# Fitting a nanobody to a helix end on an OmpA family protein

A surface that mixes charges, small nonpolar groups and exposed backbone poses a chemical problem: a binder must cover the nonpolar parts while replacing the hydrogen bonds that polar groups lose when water is displaced. The OmpA family protein from Pseudenhygromyxa sp. WMMC2535 offered such a surface to a nanobody (VHH) of 114 residues. All structures and outcomes described here were model predictions, not experimental results.

Target sequence: MQVTAVVVDAGIIEACGIQSNNAYFDYDSAKLDPATRALLSEIADCFDDGPLAGEGLELIGHADPRGSDEYNLELGESRAQSVARVLIANGMSPTHVEVESQGEALAHEDPERWPEDRRVDVRLGS

Starting nanobody: QVQLVESGGGLVQVGGSLRLSCVVSGSVSNIVSIGWYRQAPGKRREMVADIFNDGYKFYAGSVKGRFTISRDNAKKTSYLQMNNVKPEDTGVYYCRLASDDDYWGQGTQVTVSS

The predicted pose of the binder on its target:
């Protein structure tokens, strides 16, 4: 079971007053561990009626380099979409959540670093 | 004009069951999800369950295993089946339609008595 990291931009952490922790979820499950659910809920609250209300949020999915470019692009998008669903379920407007995928474009060559490539970046949109 | 109307609320005993319905009327484009939220007096409104257009379902940890969300796309209706209810489930339950615009119903009261 592959675990995907959720990596939140420092600007969001600071503006929303979020405790800085990486969070993880099972890619193939709609369920997230409590820490990941709490993190995404805090982000959603912050963008819904908190300090970043009215701002947009960008989710960028990534994959390690195994598989084809096309497969990894779709995988990154699916990862980002899974995070988007949690944010929307916690109150964010769908129009404020942008989903993108870089696939394997930024993946590491060293296999020991591939867990770092399996991630969704959460950035302030612009 | 889009309108969300909740029904099915009321008084229910601890351990009992209740089914809420949310009927969407009017034209809505780009529906992303239909969800249920609740608010107890003095507390923030919290997510209870959400069902996405691709079938993904999400539940708050406090209701998982007890509540079931479903939808009937032909009837534009979302359902929340509440089983084994607890006093902390008391609150006003709101239906939300997440689309290009967010739409909310007026709410239906659920009161769990011992």

Residues were numbered sequentially along each chain, without an antibody numbering scheme. The target site comprised the end of a helix (Arg85 to Asn90), the following loop (Gly91 to Ser93), and the helical residues Pro94, Thr95, Arg37, Asp45 and Asp49. Every mutation was made in the nanobody, and each mutant was built from and compared with the best design so far, called the working design.

## 1. Phe58→Glu

With Phe58→Glu installed in CDR2, the nanobody was predicted to be a superior binder. Phenylalanine had rested against the target's Arg85 and Val86. Glutamate instead formed a salt bridge with Arg37 and lay against Ala89, which the nanobody's Met47 now also met. Pairing with the positive charge of Arg37 probably outweighed the loss of the ring. This mutant became the working design.

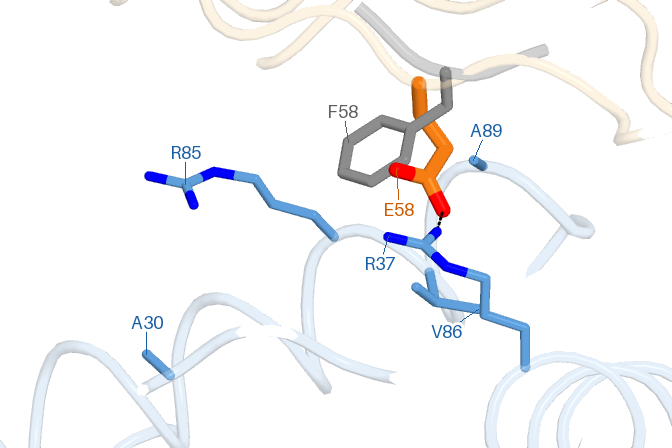
Phe58→Glu near target Arg37, Arg85, Val86 and Ala89, with the old side chain gray, the new one orange and target residues blue. The close-ups each come from a single predicted structure, whose polar contacts are dashed; the discussion ignores those that don't recur across predictions.

## 2. Asp102→Gly

For the Asp102→Gly mutant in CDR3, binding was expected to be on par with the working design's. Aspartate had only grazed the target's Gly91 and Pro94. Glycine made no lasting contact, while the nanobody's Asp100 settled against target Thr95. The side chain at 102 seemed to contribute little, and the mutation was not kept.

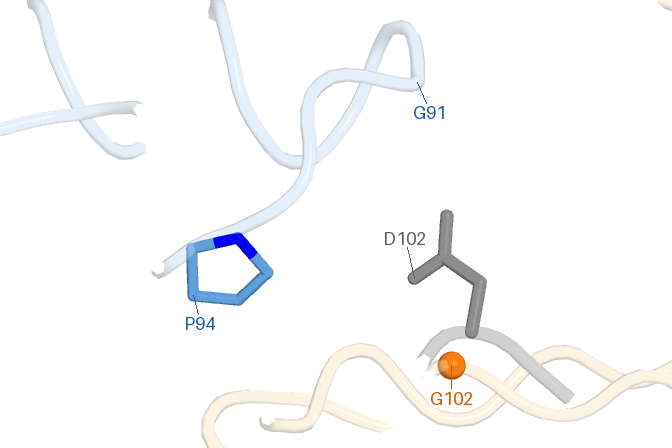
Asp102→Gly with target Gly91 and Pro94.

## 3. Tyr56→Phe

In predicted binding, the CDR2 mutant Tyr56→Phe outperformed the working design. Both rings lay against the target's Arg85, so the contacts alone did not explain the gain. The tyrosine hydroxyl may have been partly shielded from water without a partner in return. Phe56 joined Glu58 in the working design.

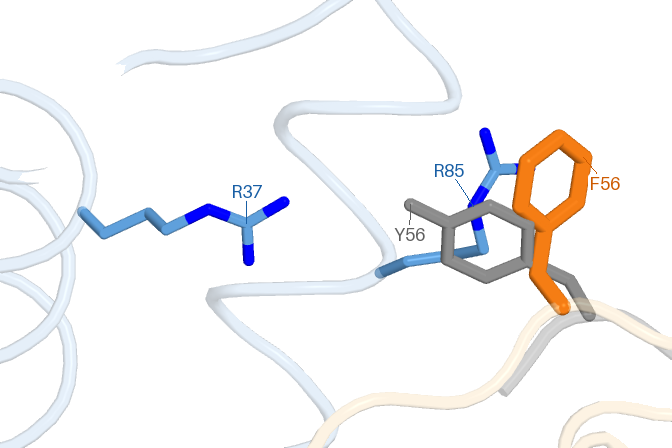
Tyr56→Phe with target Arg37 and Arg85.

## 4. Asp50→Val and Asn53→Thr

Carrying Asp50→Val and Asn53→Thr in CDR2, the nanobody was predicted to bind better than the working design. Position 50 met the target's Ala89 before and after, whereas neither residue at 53 held a steady contact. The nanobody's Val32, in CDR1, also gained contact with target Ile88. Valine plausibly suited the alanine methyl group better than a carboxylate did, but neither mutation was tested alone. Both were carried forward.

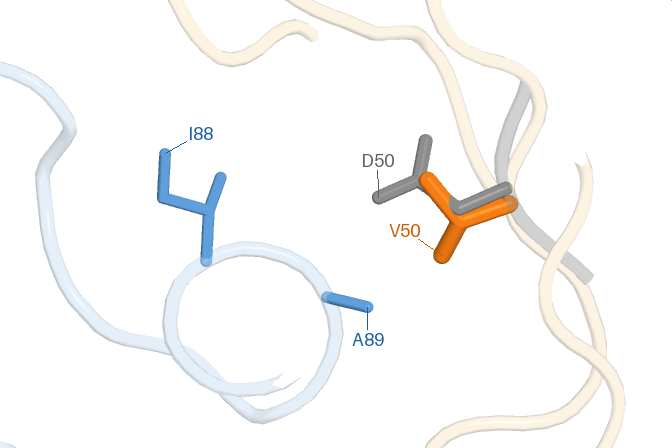
Asp50→Val with target Ile88 and Ala89.

## 5. Arg96→Asn

With Arg96→Asn in CDR3, the model predicted a far inferior binder. Arginine had lain against the target's Gly91 and hydrogen-bonded to the backbone of Ile88, Gly91 and Met92. Backbone carbonyls at the end of a helix lack their usual helical partners, and a guanidinium group is well suited to supply them. Asparagine can also donate hydrogen bonds, but it was probably too short and kept no steady contact. Arg96 was retained.

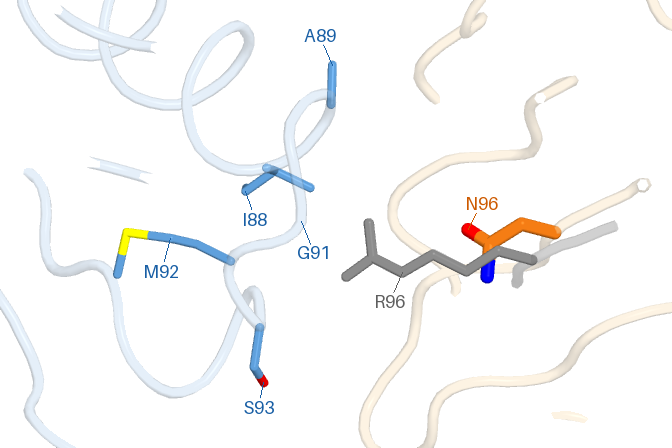
Arg96→Asn beside the target segment from Ile88 to Ser93.

## 6. Ser33→Ala and Arg96→Tyr

For the mutant combining Ser33→Ala in CDR1 with Arg96→Tyr, binding was expected to be much weaker than the working design's. Alanine lost serine's faint contact with target Ile88. Tyrosine brushed Ile88, Gly91 and Met92 without reproducing arginine's hydrogen bonds. Elsewhere, the nanobody's framework Tyr37 gained a hydrogen bond to the target's Gly91 backbone, and Asp100 met Thr95. Losing arginine was the likelier cause, although the pair did not isolate it. Neither mutation was kept.

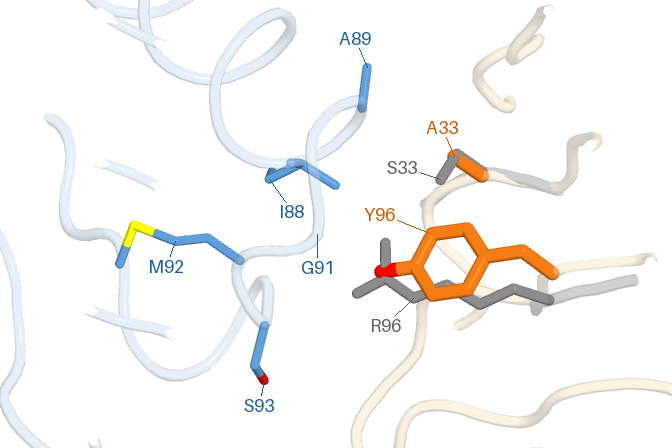
Arg96→Tyr and Ser33→Ala beside the target segment from Ile88 to Ser93.

## 7. Arg96→Val

The modelled binding of the Arg96→Val mutant fell far below that of the working design. Valine, short and without a side-chain hydrogen-bond donor, kept none of arginine's contacts with target Ile88, Gly91 and Met92. Together with the asparagine result, this suggested that the position needed both reach and donors. Valine was discarded.

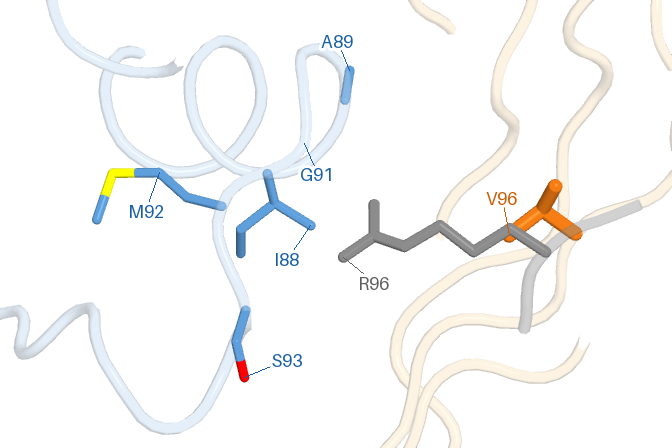
Arg96→Val beside the target segment from Ile88 to Ser93.

## 8. Ser99→Gly

Carrying Ser99→Gly in CDR3, the nanobody was predicted to bind like the working design. Serine had skimmed the target's Pro94 and Thr95, and glycine skimmed these and Ser93. The nanobody's Val32 lost its contact with Ile88, at no evident net cost. The serine hydroxyl appeared dispensable, but with nothing gained, Ser99 stayed.

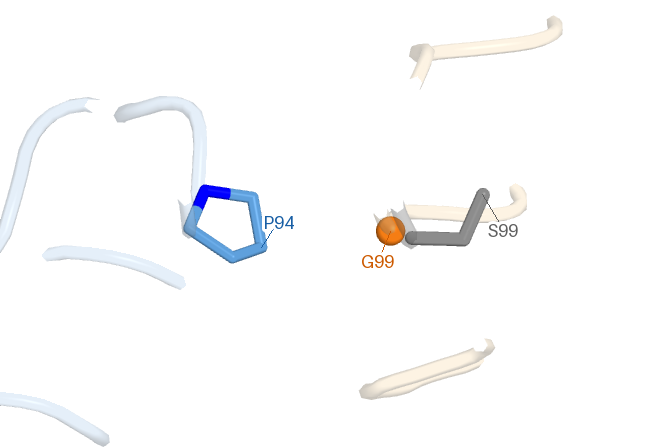
Ser99→Gly with target Pro94.

## 9. Asp54→Pro and Asp100→Tyr

With Asp54→Pro in CDR2 and Asp100→Tyr in CDR3, the nanobody was predicted to be an inferior binder. Proline gave up aspartate's salt bridge to the target's Arg85 and made no lasting contact of its own. Tyrosine turned a marginal contact with Thr95 into a fuller one. The lost charge pair may have outweighed that gain, though proline's rigidity or tyrosine's bulk could also have contributed. The pair was set aside.

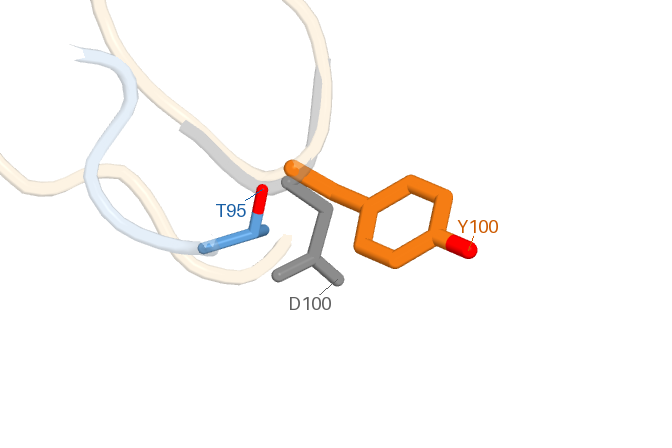
Asp100→Tyr with target Thr95.

## 10. Phe52→Leu

For the CDR2 mutant Phe52→Leu, predicted binding was far weaker than the working design's. The phenyl ring had spanned the target's Arg85, Ile88 and Ala89, covering one face of the helix. The mutant could not be placed reliably on the target, so leucine's contacts were unknown. Nonpolar character alone was apparently insufficient, and the ring's flat shape may have mattered. Phe52 remained.

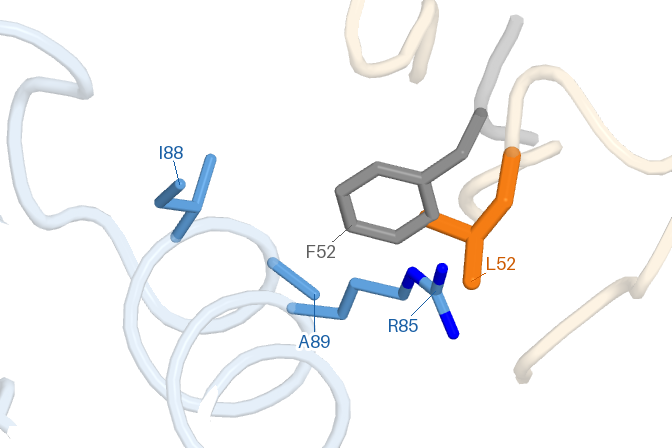
Phe52→Leu with target Arg85, Ile88 and Ala89.

## 11. Glu58→Ala and Arg96→Trp

The mutant bearing Glu58→Ala and Arg96→Trp greatly underperformed the working design in predicted binding. It removed both the carboxylate that paired with target Arg37 and the guanidinium that bonded to the backbone of Ile88, Gly91 and Met92. No dependable bound arrangement emerged, so the new side chains could not be assessed individually. The result was consistent with the earlier replacements of Arg96, and neither mutation was adopted.

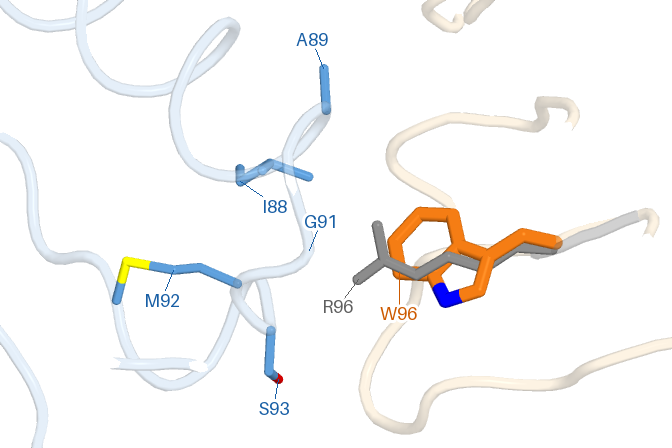
Arg96→Trp, with the mutant laid onto the earlier design's pose, beside the target segment from Ile88 to Ser93.

## 12. Phe56→Leu and Glu58→Leu

Carrying Phe56→Leu and Glu58→Leu, the nanobody was predicted to bind worse than the working design. Leu56 still lay against the target's Arg85. Leu58 traded the Arg37 salt bridge and the Ala89 contact for Arg85 and Val86, the residues that the original phenylalanine had met. In addition, Phe52 lost contact with target Ile88, and Arg96 lost its hydrogen bond to Gly91. The missing salt bridge was a plausible cause, but the two effects could not be separated. The working design was unchanged.

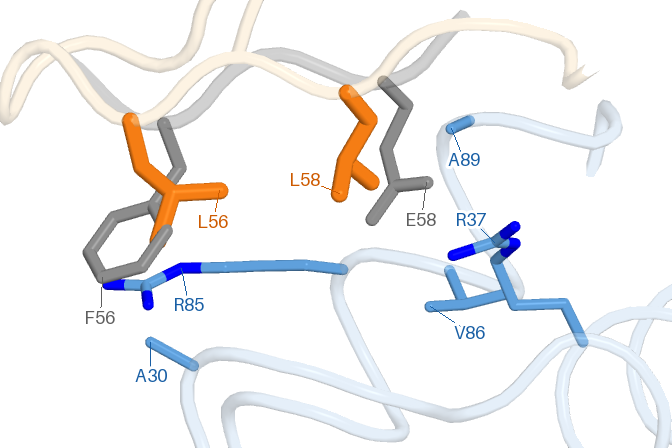
Glu58→Leu and Phe56→Leu with target Arg37, Arg85, Val86 and Ala89.

## 13. Val50→Leu and Phe52→Trp

With Val50→Leu and Phe52→Trp installed, the model predicted an inferior binder. Leucine kept the contact with target Ala89, and tryptophan still covered Arg85, Ile88 and Ala89. Around them, however, the nanobody's Val32 lost Ile88, Phe56 lost Arg85 and Glu58 lost Ala89, while Asp100 gained Thr95. The combined bulk may have held neighboring side chains away from the helix. Both mutations were dropped.

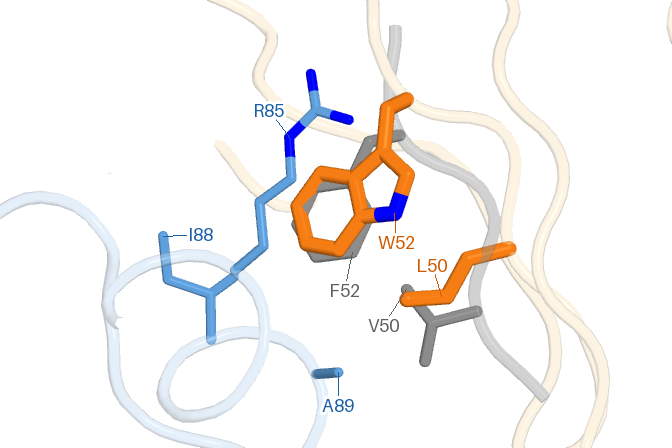
Phe52→Trp and Val50→Leu with target Arg85, Ile88 and Ala89.

## 14. Ser99→Phe

For the Ser99→Phe mutant, binding was expected to be weaker than the working design's. Like serine, phenylalanine only grazed the target's Pro94 and Thr95, so the contacts gave no clear reason. Since glycine had been tolerated, a large ring may simply have fitted this part of CDR3 poorly. It was not retained.

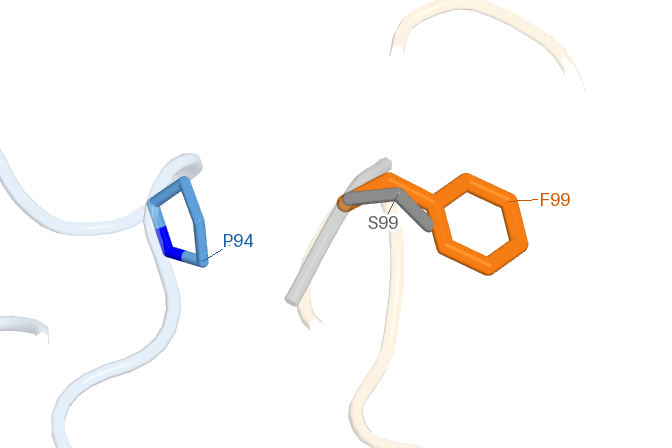
Ser99→Phe with target Pro94.

## 15. Ser33→Leu and Phe56→Asp

The mutant with Ser33→Leu and Phe56→Asp underperformed the working design in modelled binding. Leucine made fuller contact with the target's Ile88 than serine had, and aspartate replaced the ring's contact with Arg85 by a salt bridge. Yet Phe52 lost Ile88 and Glu58 lost Ala89. Leucine may have crowded Phe52, or a carboxylate between Asp54 and Glu58 may have concentrated too much negative charge. New contacts did not ensure a better prediction, and neither mutation was kept.

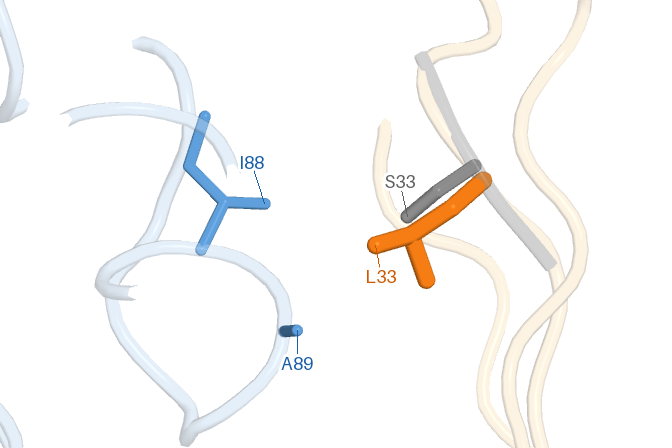
Ser33→Leu with target Ile88 and Ala89.

## 16. Glu58→Thr

Carrying Glu58→Thr alone, the nanobody was predicted to bind worse than the working design. Threonine hydrogen-bonded to the target's Arg37, but the salt bridge and the Ala89 contact were gone. A short, neutral side chain apparently could not match glutamate's charge and reach, in keeping with the gain seen when glutamate was introduced. Glu58 stayed.

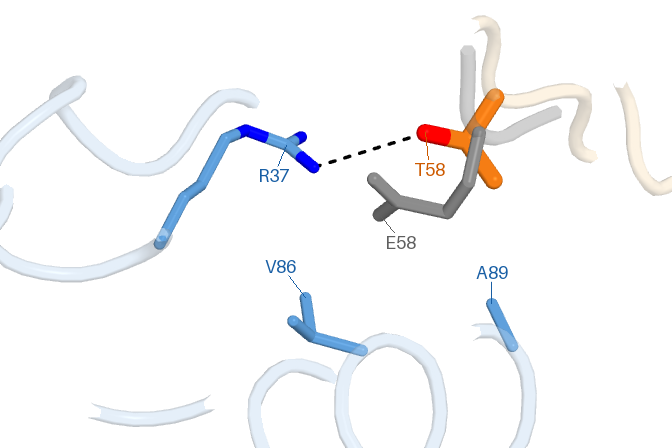
Glu58→Thr with target Arg37, Val86 and Ala89.

## 17. Ser33→Thr

With Ser33→Thr installed, the nanobody was expected to be an inferior binder. Both residues made only glancing contact with the target's Ile88, which left the decline unexplained. Threonine's branched side chain may have disturbed the local structure of CDR1. Serine was retained.

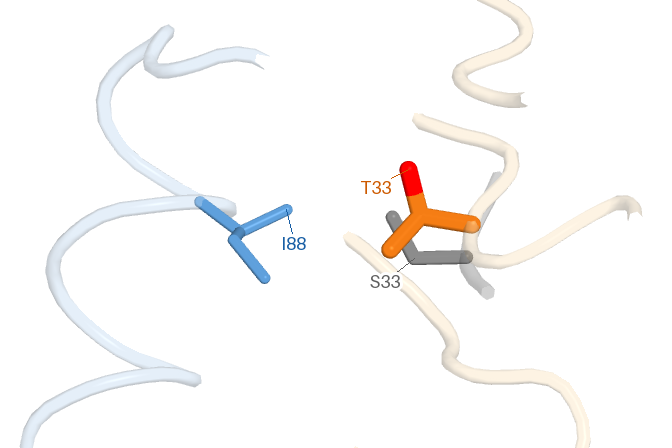
Ser33→Thr with target Ile88.

## 18. Asp100→Asn

For the Asp100→Asn mutant, predicted binding was on par with the working design's. Aspartate had brushed the target's Thr95, and asparagine brushed Ser93 as well. Neither formed a salt bridge, and the charge at this peripheral position seemed unimportant. The mutation was not adopted.

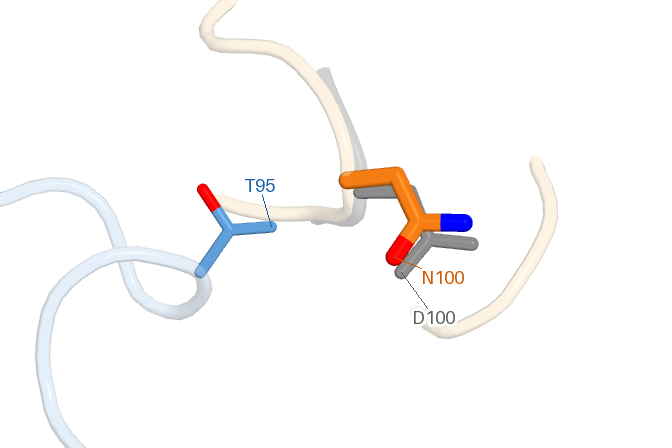
Asp100→Asn with target Thr95.

## 19. Phe56→Pro

The computed binding of the Phe56→Pro mutant paralleled that of the working design. Proline lay against the target's Arg85, as phenylalanine had. An aromatic ring was therefore not required, and a compact nonpolar ring seemed to serve equally well. With no gain, Phe56 remained.

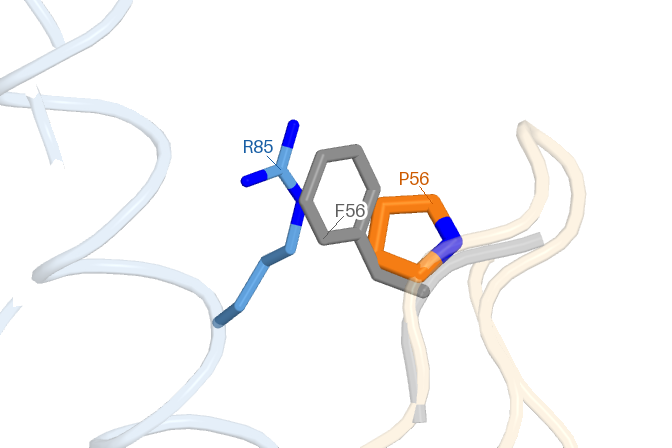
Phe56→Pro with target Arg85.

## What this target asked of a binder

The best design overall was mutant 4, which carried Asp50→Val, Asn53→Thr, Tyr56→Phe and Phe58→Glu, all in CDR2. It was predicted to bind far better than the starting nanobody, and its interface was modelled with confidence.

Final nanobody: QVQLVESGGGLVQVGGSLRLSCVVSGSVSNIVSIGWYRQAPGKRREMVAVIFTDGFKEYAGSVKGRFTISRDNAKKTSYLQMNNVKPEDTGVYYCRLASDDDYWGQGTQVTVSS

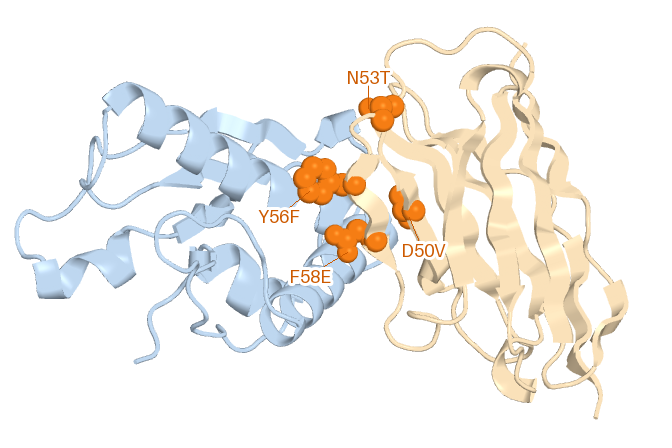
The whole final complex, with the target pale blue, the nanobody pale orange and side chains that differ from the start shown as orange spheres.

The predictions favored arginine at nanobody position 96, donating hydrogen bonds to the target backbone at Ile88, Gly91 and Met92, and phenylalanine at 52, covering Arg85, Ile88 and Ala89. Single replacements at these positions caused large predicted losses. Around them, the predictions favored glutamate at 58 opposite target Arg37 and a nonpolar ring, phenylalanine or proline, at 56 against Arg85. Valine at 50, facing Ala89, was favored in combination with Thr53.

Other nanobody contacts were present from start to finish but were never tested singly. Asp54 paired with target Arg85, framework Arg44 paired with Asp45 and Asp49, Tyr37 bonded to the Ala89 backbone, and Val32 and Ala98 lay against Pro94.

Small changes at the CDR3 positions 99, 100 and 102 made little difference. The predictions favored keeping serine at 33 and avoiding a large ring at 99, joint enlargement of 50 and 52, and loss of the charge at 58. Above all, they favored leaving Arg96 and Phe52 in place at the end of the target's helix.